Student: The target is a DUF3842 family protein with this sequence: MVIAVIDGMGGGLGVQLVSLLSAQLASKVEIIALGTNALATNNMVRAGAHRGATGENAVIVSIRKVDLVTGPIGIVIPNAMMGEITPQIATAIAGCDARKVLLPVNQNHVEIIGLDARPMAAVIKDAVFRISEIVKEGAAQ

The starting binder is a nanobody with this sequence: QLQLVESGGGLVQAGGSMRLSCAASRNIDSFNMGWHRQAPGKQRELVAKIVLGLPFYADSVKGRFTISRDNTKNTVYLQMNSLKVEDTAVYYCAAVDLPNMEEYWGQGTQVTVSS

Computed backbone of the complex, before any changes:
Amino acid sequence: MVIAVIDGMGGGLGVQLVSLLSAQLASKVEIIALGTNALATNNMVRAGAHRGATGENAVIVSIRKVDLVTGPIGIVIPNAMMGEITPQIATAIAGCDARKVLLPVNQNHVEIIGLDARPMAAVIKDAVFRISEIVKEGAAQ
Amino acid sequence: QLQLVESGGGLVQAGGSMRLSCAASRNIDSFNMGWHRQAPGKQRELVAKIVLGLPFYADSVKGRFTISRDNTKNTVYLQMNSLKVEDTAVYYCAAVDLPNMEEYWGQGTQVTVSS
């Protein structure tokens, strides 16, 4: 199973996702860091991703080859992350066949109704727990 | 800047127990804290870490070692039980600053397990 962690800007949420995914699942899955910029990619690789690639075309090409995509919900929102999420990136992620586990984080022009005020660490733990369940389901098949 | 100081190392007989402490110079709530070790002639290896409040262990120490922290004292501990000669190494405290991935290391404390 191949998991893409996608992030931009400083890569802060992606780093935390990779840190926990790597600690729980690194022997069972391949983790690919996909950054919209080199800082985000490098930080995620240093956090434990097996490999990384940077930029719009790298994201678009790589997500066709992964089983699961995870990251902040902004990765499927055109022009998110101060424009680092191009419309092409957002469309490619949203439309790909990979299973998507997305974390609801603040977006300047997007309000998501029904969310509780929860610490980001708790949201990340829930996302990684759900991904672990998906990985176990795939191994049983 | 973060400074880390390990203590509690020394000589212990196989089967014995030892507790290492790592005192941080400031608040560590936002850091991934961990312990690494380096035996003579070997590469430094992860022993245990805390990621988002959850402990993780190398296979070689699972069930024998316990990592914990006391946020009120800015201190991380490594409780080592059922020690083996193979556990002989210099033990280093490490902290990783999220989200910047800056690493901070202590100077190390020697643990020697005699048979």

Where do they meet?

Tutor: On a largely helical surface of the target. From the binder's CDR2, V51 rests on target S19 and L20, L54 on K125, and F56 on L20, A23 and Q24. Binder L52 lies against target Q16, L20 and I124 and has a backbone hydrogen bond to K125. From CDR3, P99 meets target G12, while M101 sits among V15, N43, R46 and A47, with a backbone hydrogen bond to R46. Numbering runs sequentially along each chain, without an antibody scheme. All structures and binding effects here are computed, not measured.

Student: Take that design as the reference, to be replaced whenever a mutant beats it. Is the F56->M mutant predicted to be a stronger binder?

Tutor: No, it is predicted to be far weaker. The phenylalanine ring covers target L20, A23 and Q24, whereas the mutant has no reliable bound pose. Methionine is also hydrophobic, but a flexible chain probably cannot replace a broad, flat ring against this helix.

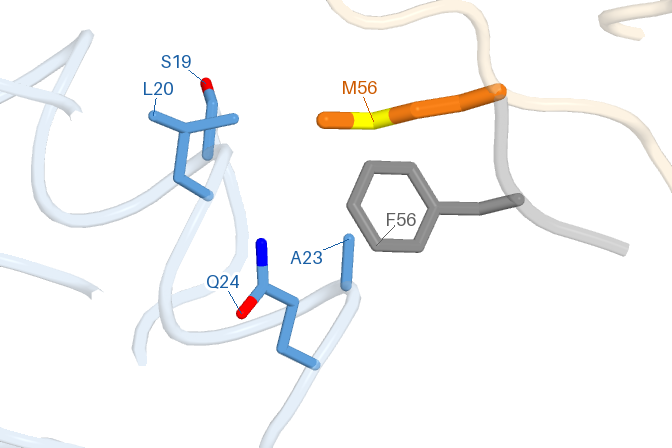
F56->M beside target S19, L20, A23 and Q24, with the old side chain gray, the new one orange and target residues blue. The close-ups each come from a single predicted structure, whose polar contacts are dashed; the text counts only contacts that most of the models share.

Student: Choose one label for M101->H: beneficial, detrimental or neutral.

Tutor: Detrimental, and heavily so in the prediction. Methionine fits among target V15, N43, R46 and A47, but with histidine the binder cannot be placed with confidence. A rigid, polar ring may sit badly beside the nonpolar V15 and A47.

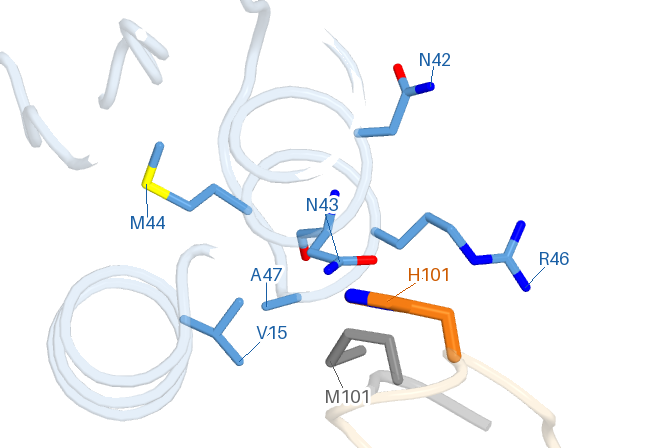
M101->H with target V15, N43, R46, A47 and their neighbors.

Student: If F56->L were the only difference from the reference, would predicted binding remain the same?

Tutor: No, it is expected to fall sharply. The ring's packing on target L20, A23 and Q24 gives way to an uncertain pose. Leucine is nonpolar but smaller and branched, so I infer that hydrophobicity alone is not enough here.

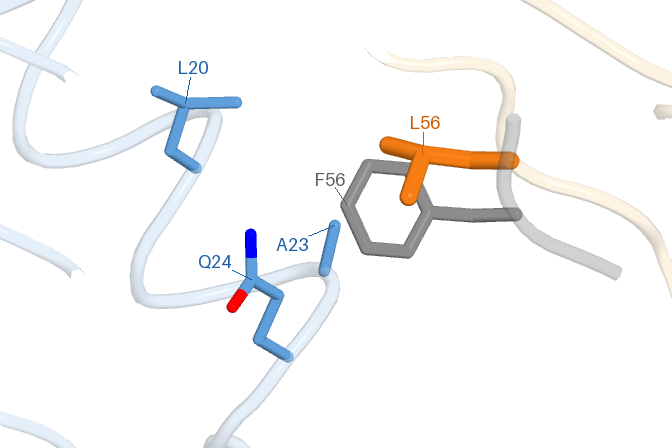
F56->L beside target L20, A23 and Q24.

Student: Does the P99->S mutant lose predicted affinity for the target?

Tutor: No, it gains predicted affinity and becomes the reference. Proline in CDR3 rests on target G12, while serine only grazes G10 and N43, so the contacts don't explain the gain. Perhaps removing proline's backbone constraint lets the loop settle more comfortably.

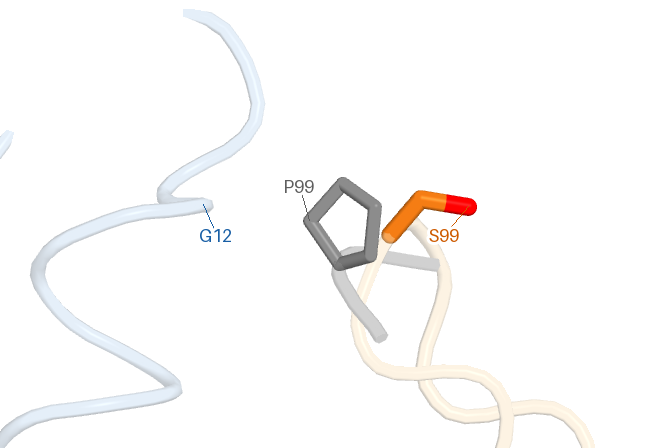
P99->S beside target G12.

Student: True or false: with S99 carried forward, M101->D would boost computed affinity.

Tutor: False; computed affinity drops a long way. Methionine's contacts with target V15, N43, R46 and A47 are replaced by no dependable arrangement. Aspartate might look like a partner for R46, but a charge is costly to strip of water, which could matter in this partly nonpolar spot.

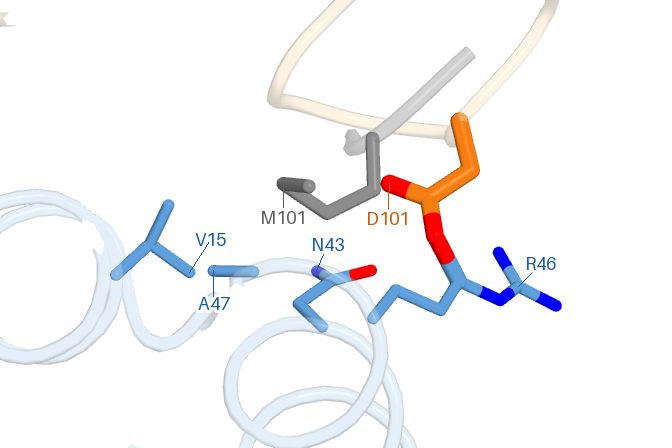
M101->D among target V15, N43, R46 and A47.

Student: Should I expect N100->L to leave binding intact, or change it?

Tutor: Expect a large change for the worse. Binder N100 only brushes target N43 and R46, yet the leucine mutant finds no convincing pose. Such light contacts hardly account for that. Asparagine may suit the polar surroundings or help shape CDR3.

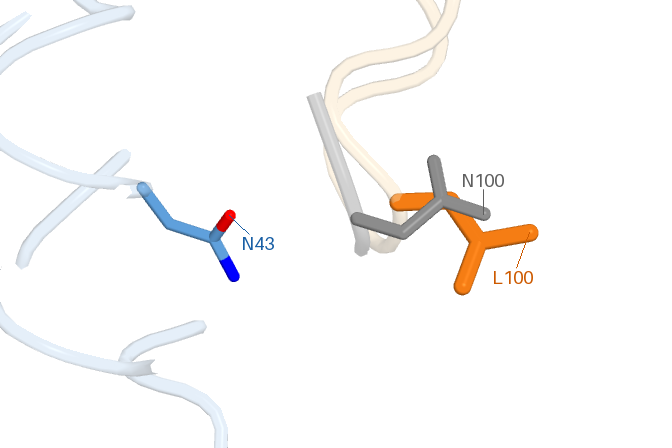
N100->L beside target N43.

Student: Is the mutant with both M101->Y and E103->Q modelled as a stronger binder?

Tutor: No, as a much weaker one, with no trustworthy pose. In the reference, M101 nestles against target V15, N43, R46 and A47, while E103 has no lasting target contact. The bulky tyrosine is the natural suspect, but this pair cannot separate it from the lost charge at 103.

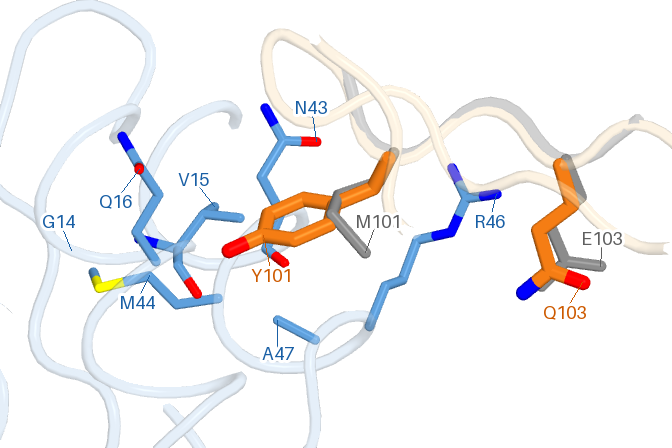
M101->Y and E103->Q laid onto the earlier design's pose, near target residues including V15, N43, R46 and A47.

Student: Which label fits F56->Y together with E102->Y: beneficial, detrimental or neutral?

Tutor: Strongly detrimental, by prediction. Beforehand, F56 lies on target L20, A23 and Q24, and binder E102 just reaches target R46. Afterwards the binding mode is unresolved. One substitution adds a hydroxyl to a packed ring and the other removes a negative charge near an arginine, so either could contribute.

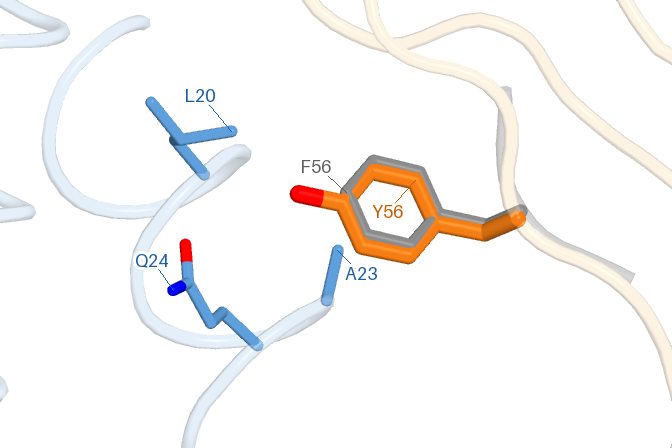
The F56->Y substitution of the pair, beside target L20, A23 and Q24.

Student: If F56->Y were the only difference from the reference, would modelled binding remain the same?

Tutor: No, modelled binding decreases. Tyrosine keeps the contacts with target L20, A23 and Q24 and even adds a hydrogen bond to Q24. That bond may not repay the cost of taking the hydroxyl out of water. The loss is milder than the pair's, which suggests that E102->Y does additional harm there.

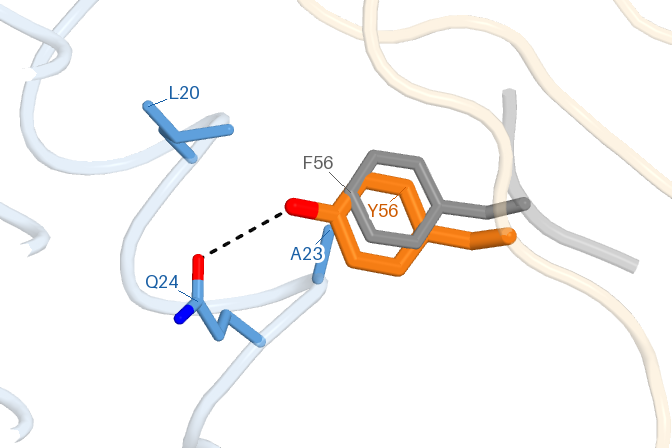
F56->Y alone, beside target L20, A23 and Q24.

Student: Does the mutant combining L54->Y and N100->W lose computed affinity?

Tutor: Yes, a great deal of computed affinity is lost. L54 in CDR2 leans on target K125, and N100 in CDR3 skims N43 and R46. With both enlarged, no clear pose emerges. Crowding by the aromatic rings is plausible, but neither substitution can be singled out.

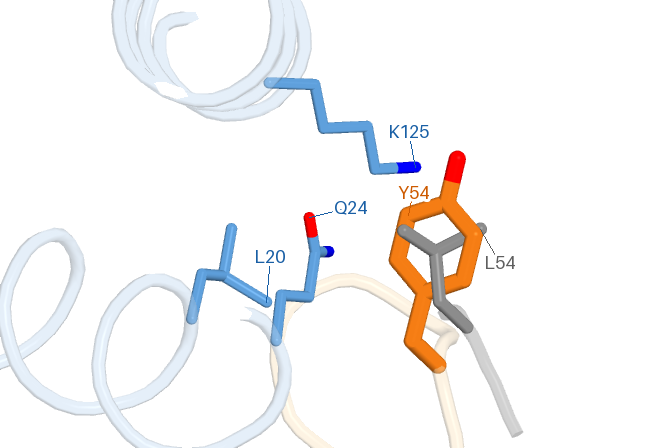
L54->Y beside target L20, Q24 and K125.

Student: True or false: N100->E with M101->W would raise predicted affinity.

Tutor: False; predicted affinity falls steeply. N100's light touch on target N43 and R46 and M101's packing around V15 and A47 give way to an undefined complex. Glutamate could in principle pair with R46, while tryptophan may be too large for the site, but their separate effects are unknown.

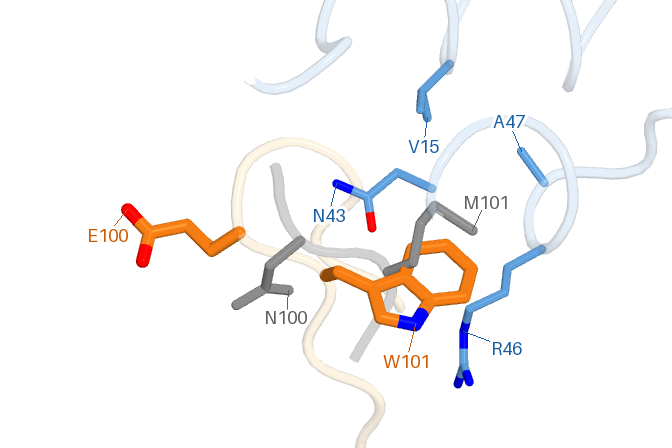
N100->E and M101->W with target V15, N43, R46 and A47.

Student: Should I expect V51->I plus L98->M to leave binding intact, or change it?

Tutor: Expect a change for the better, and both join S99 in the reference. Isoleucine keeps valine's contacts with target S19 and L20 while offering an extra carbon. In CDR3, L98 presses on target V15, whereas methionine lightly touches V15, Q16 and S19.

Other contacts shift too. Binder L52 gains packing on target K125 and loses it on Q16 and L20, and binder M101 no longer packs against V15. The interface may be settling into a better overall fit, though neither substitution can take the credit alone.

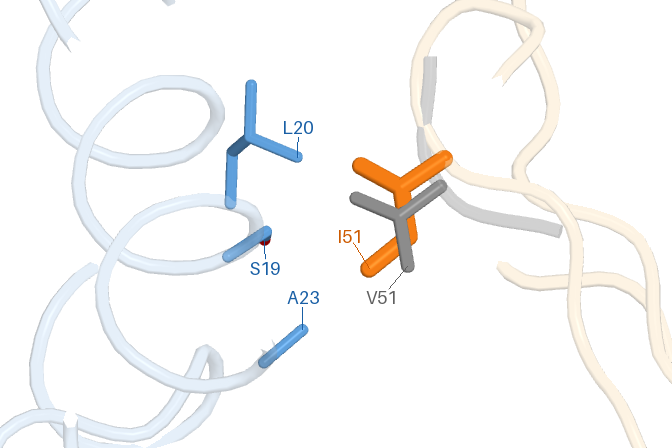
V51->I beside target S19, L20 and A23.

Student: Is the L52->W mutant expected to be a stronger binder?

Tutor: No, it is expected to be much weaker. L52 now lies against target A121, I124 and K125, with its backbone hydrogen bond to K125. Tryptophan leaves the binder without a credible pose, possibly because its double ring is too big to let CDR2 approach that helix.

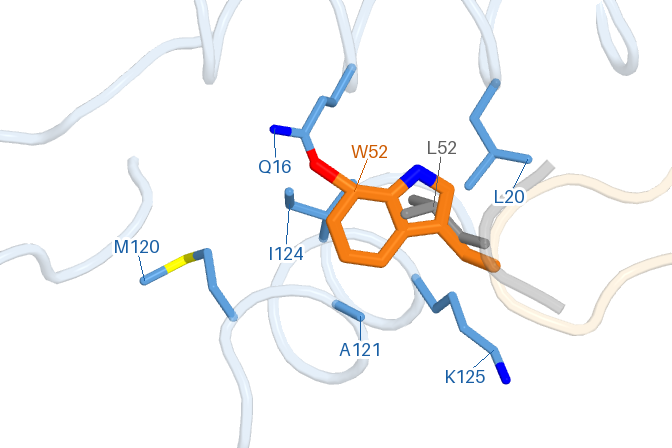
L52->W with target Q16, L20, M120, A121, I124 and K125.

Student: Choose a label for K49->L: beneficial, detrimental or neutral.

Tutor: Detrimental, by a wide predicted margin. K49 in CDR2 makes only glancing contact with target A23, yet the mutant cannot be positioned reliably. That contact doesn't explain the loss. The lysine may support the binder's own structure or charge balance.

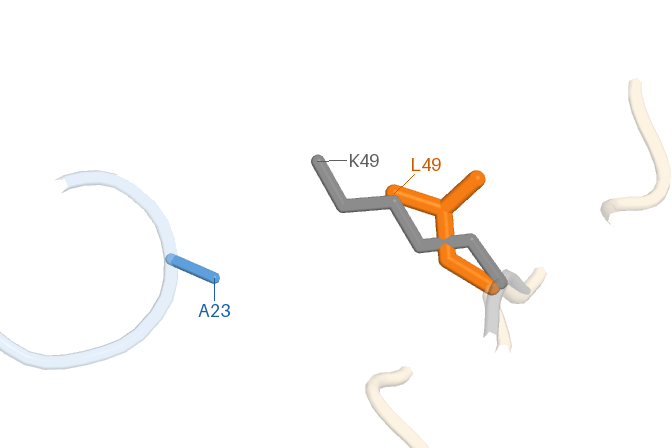
K49->L laid onto the earlier design's pose, near target A23.

Student: If N100->H were the only change to the reference, would computed binding stay the same?

Tutor: No, computed binding decreases. Asparagine lightly touches target N43 and R46, while histidine makes a backbone hydrogen bond to R46, so the contacts alone would not suggest a loss. The larger ring may be harder for this part of CDR3 to accommodate.

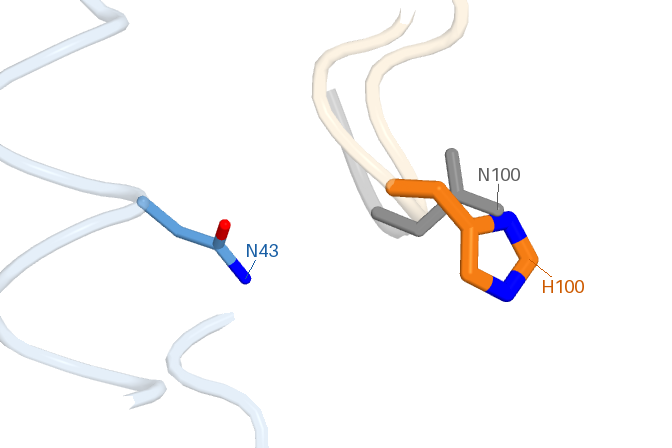
N100->H beside target N43.

Student: Does the M101->G mutant lose modelled affinity?

Tutor: Yes, the modelled loss is large. Methionine packs against target N43, R46 and A47 and has the backbone hydrogen bond to R46, but glycine merely grazes V15 and R46. Binder N100 gains packing on target N43, while binder L52 loses it on K125. Having no side chain probably leaves the site unfilled and the loop too flexible.

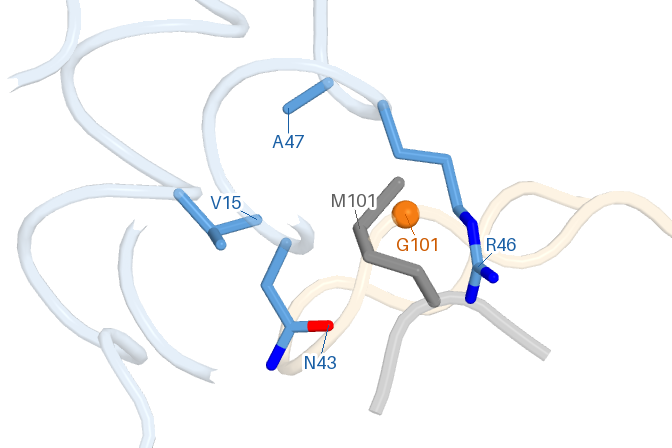
M101->G among target V15, N43, R46 and A47.

Student: True or false: M101->A would boost predicted affinity.

Tutor: True, predicted affinity goes up, and this mutant becomes the reference. Alanine still packs against target R46 and A47, although this position gives up the N43 packing and the backbone hydrogen bond. Binder M98 also gains packing on target Q16. My inference is that a methyl group supplies enough nonpolar contact, without glycine's looseness, aspartate's charge or the bulk of a ring.

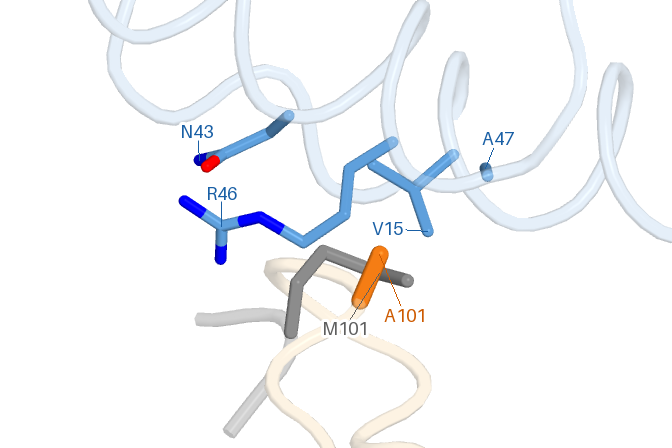
M101->A among target V15, N43, R46 and A47.

Student: Which design is best overall?

Tutor: The one carrying V51->I, L98->M, P99->S and M101->A. It is predicted to bind far better than the start, with a confidently modelled interface. Its sequence is: QLQLVESGGGLVQAGGSMRLSCAASRNIDSFNMGWHRQAPGKQRELVAKIILGLPFYADSVKGRFTISRDNTKNTVYLQMNSLKVEDTAVYYCAAVDMSNAEEYWGQGTQVTVSS

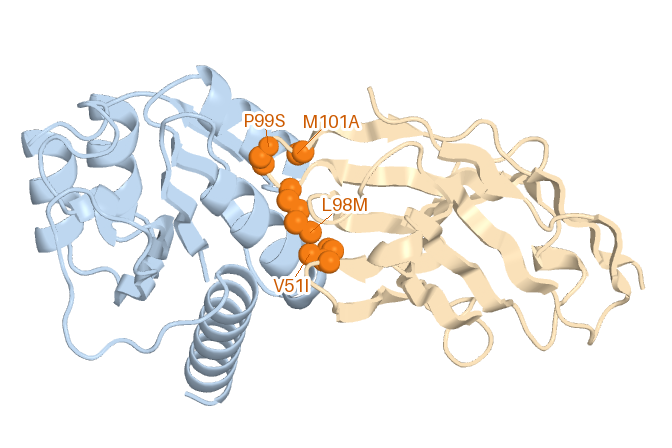
The whole final complex, with the target pale blue, the binder pale orange and the side chains that differ from the start as orange spheres.

Student: So what does this target want from a binder?

Tutor: In CDR2, the predictions favor a hydrophobic face: I51 on target S19 and L20, L52 on I124 and K125 with a backbone hydrogen bond to K125, L54 on L20 and K125, and F56 on L20, A23 and Q24. Position 56 does best with a plain aromatic ring, since tyrosine fares worse and methionine and leucine far worse. Tryptophan at 52 and leucine in place of K49 are also strongly disfavored.

In CDR3, they favor serine over proline at 99, asparagine at 100, which in the final design has a backbone hydrogen bond to target R46, and a small nonpolar alanine at 101 against R46 and A47. M98 rests on target Q16, though its benefit is seen only together with I51. They argue against leucine or histidine at 100, and against glycine, aspartate or histidine at 101. Tyrosine and tryptophan in this loop also fare badly, though they appear only in paired substitutions. Overall, the predictions favor a close nonpolar fit in CDR2 and compact side chains at 99 to 101, over added bulk or an extra hydrogen bond.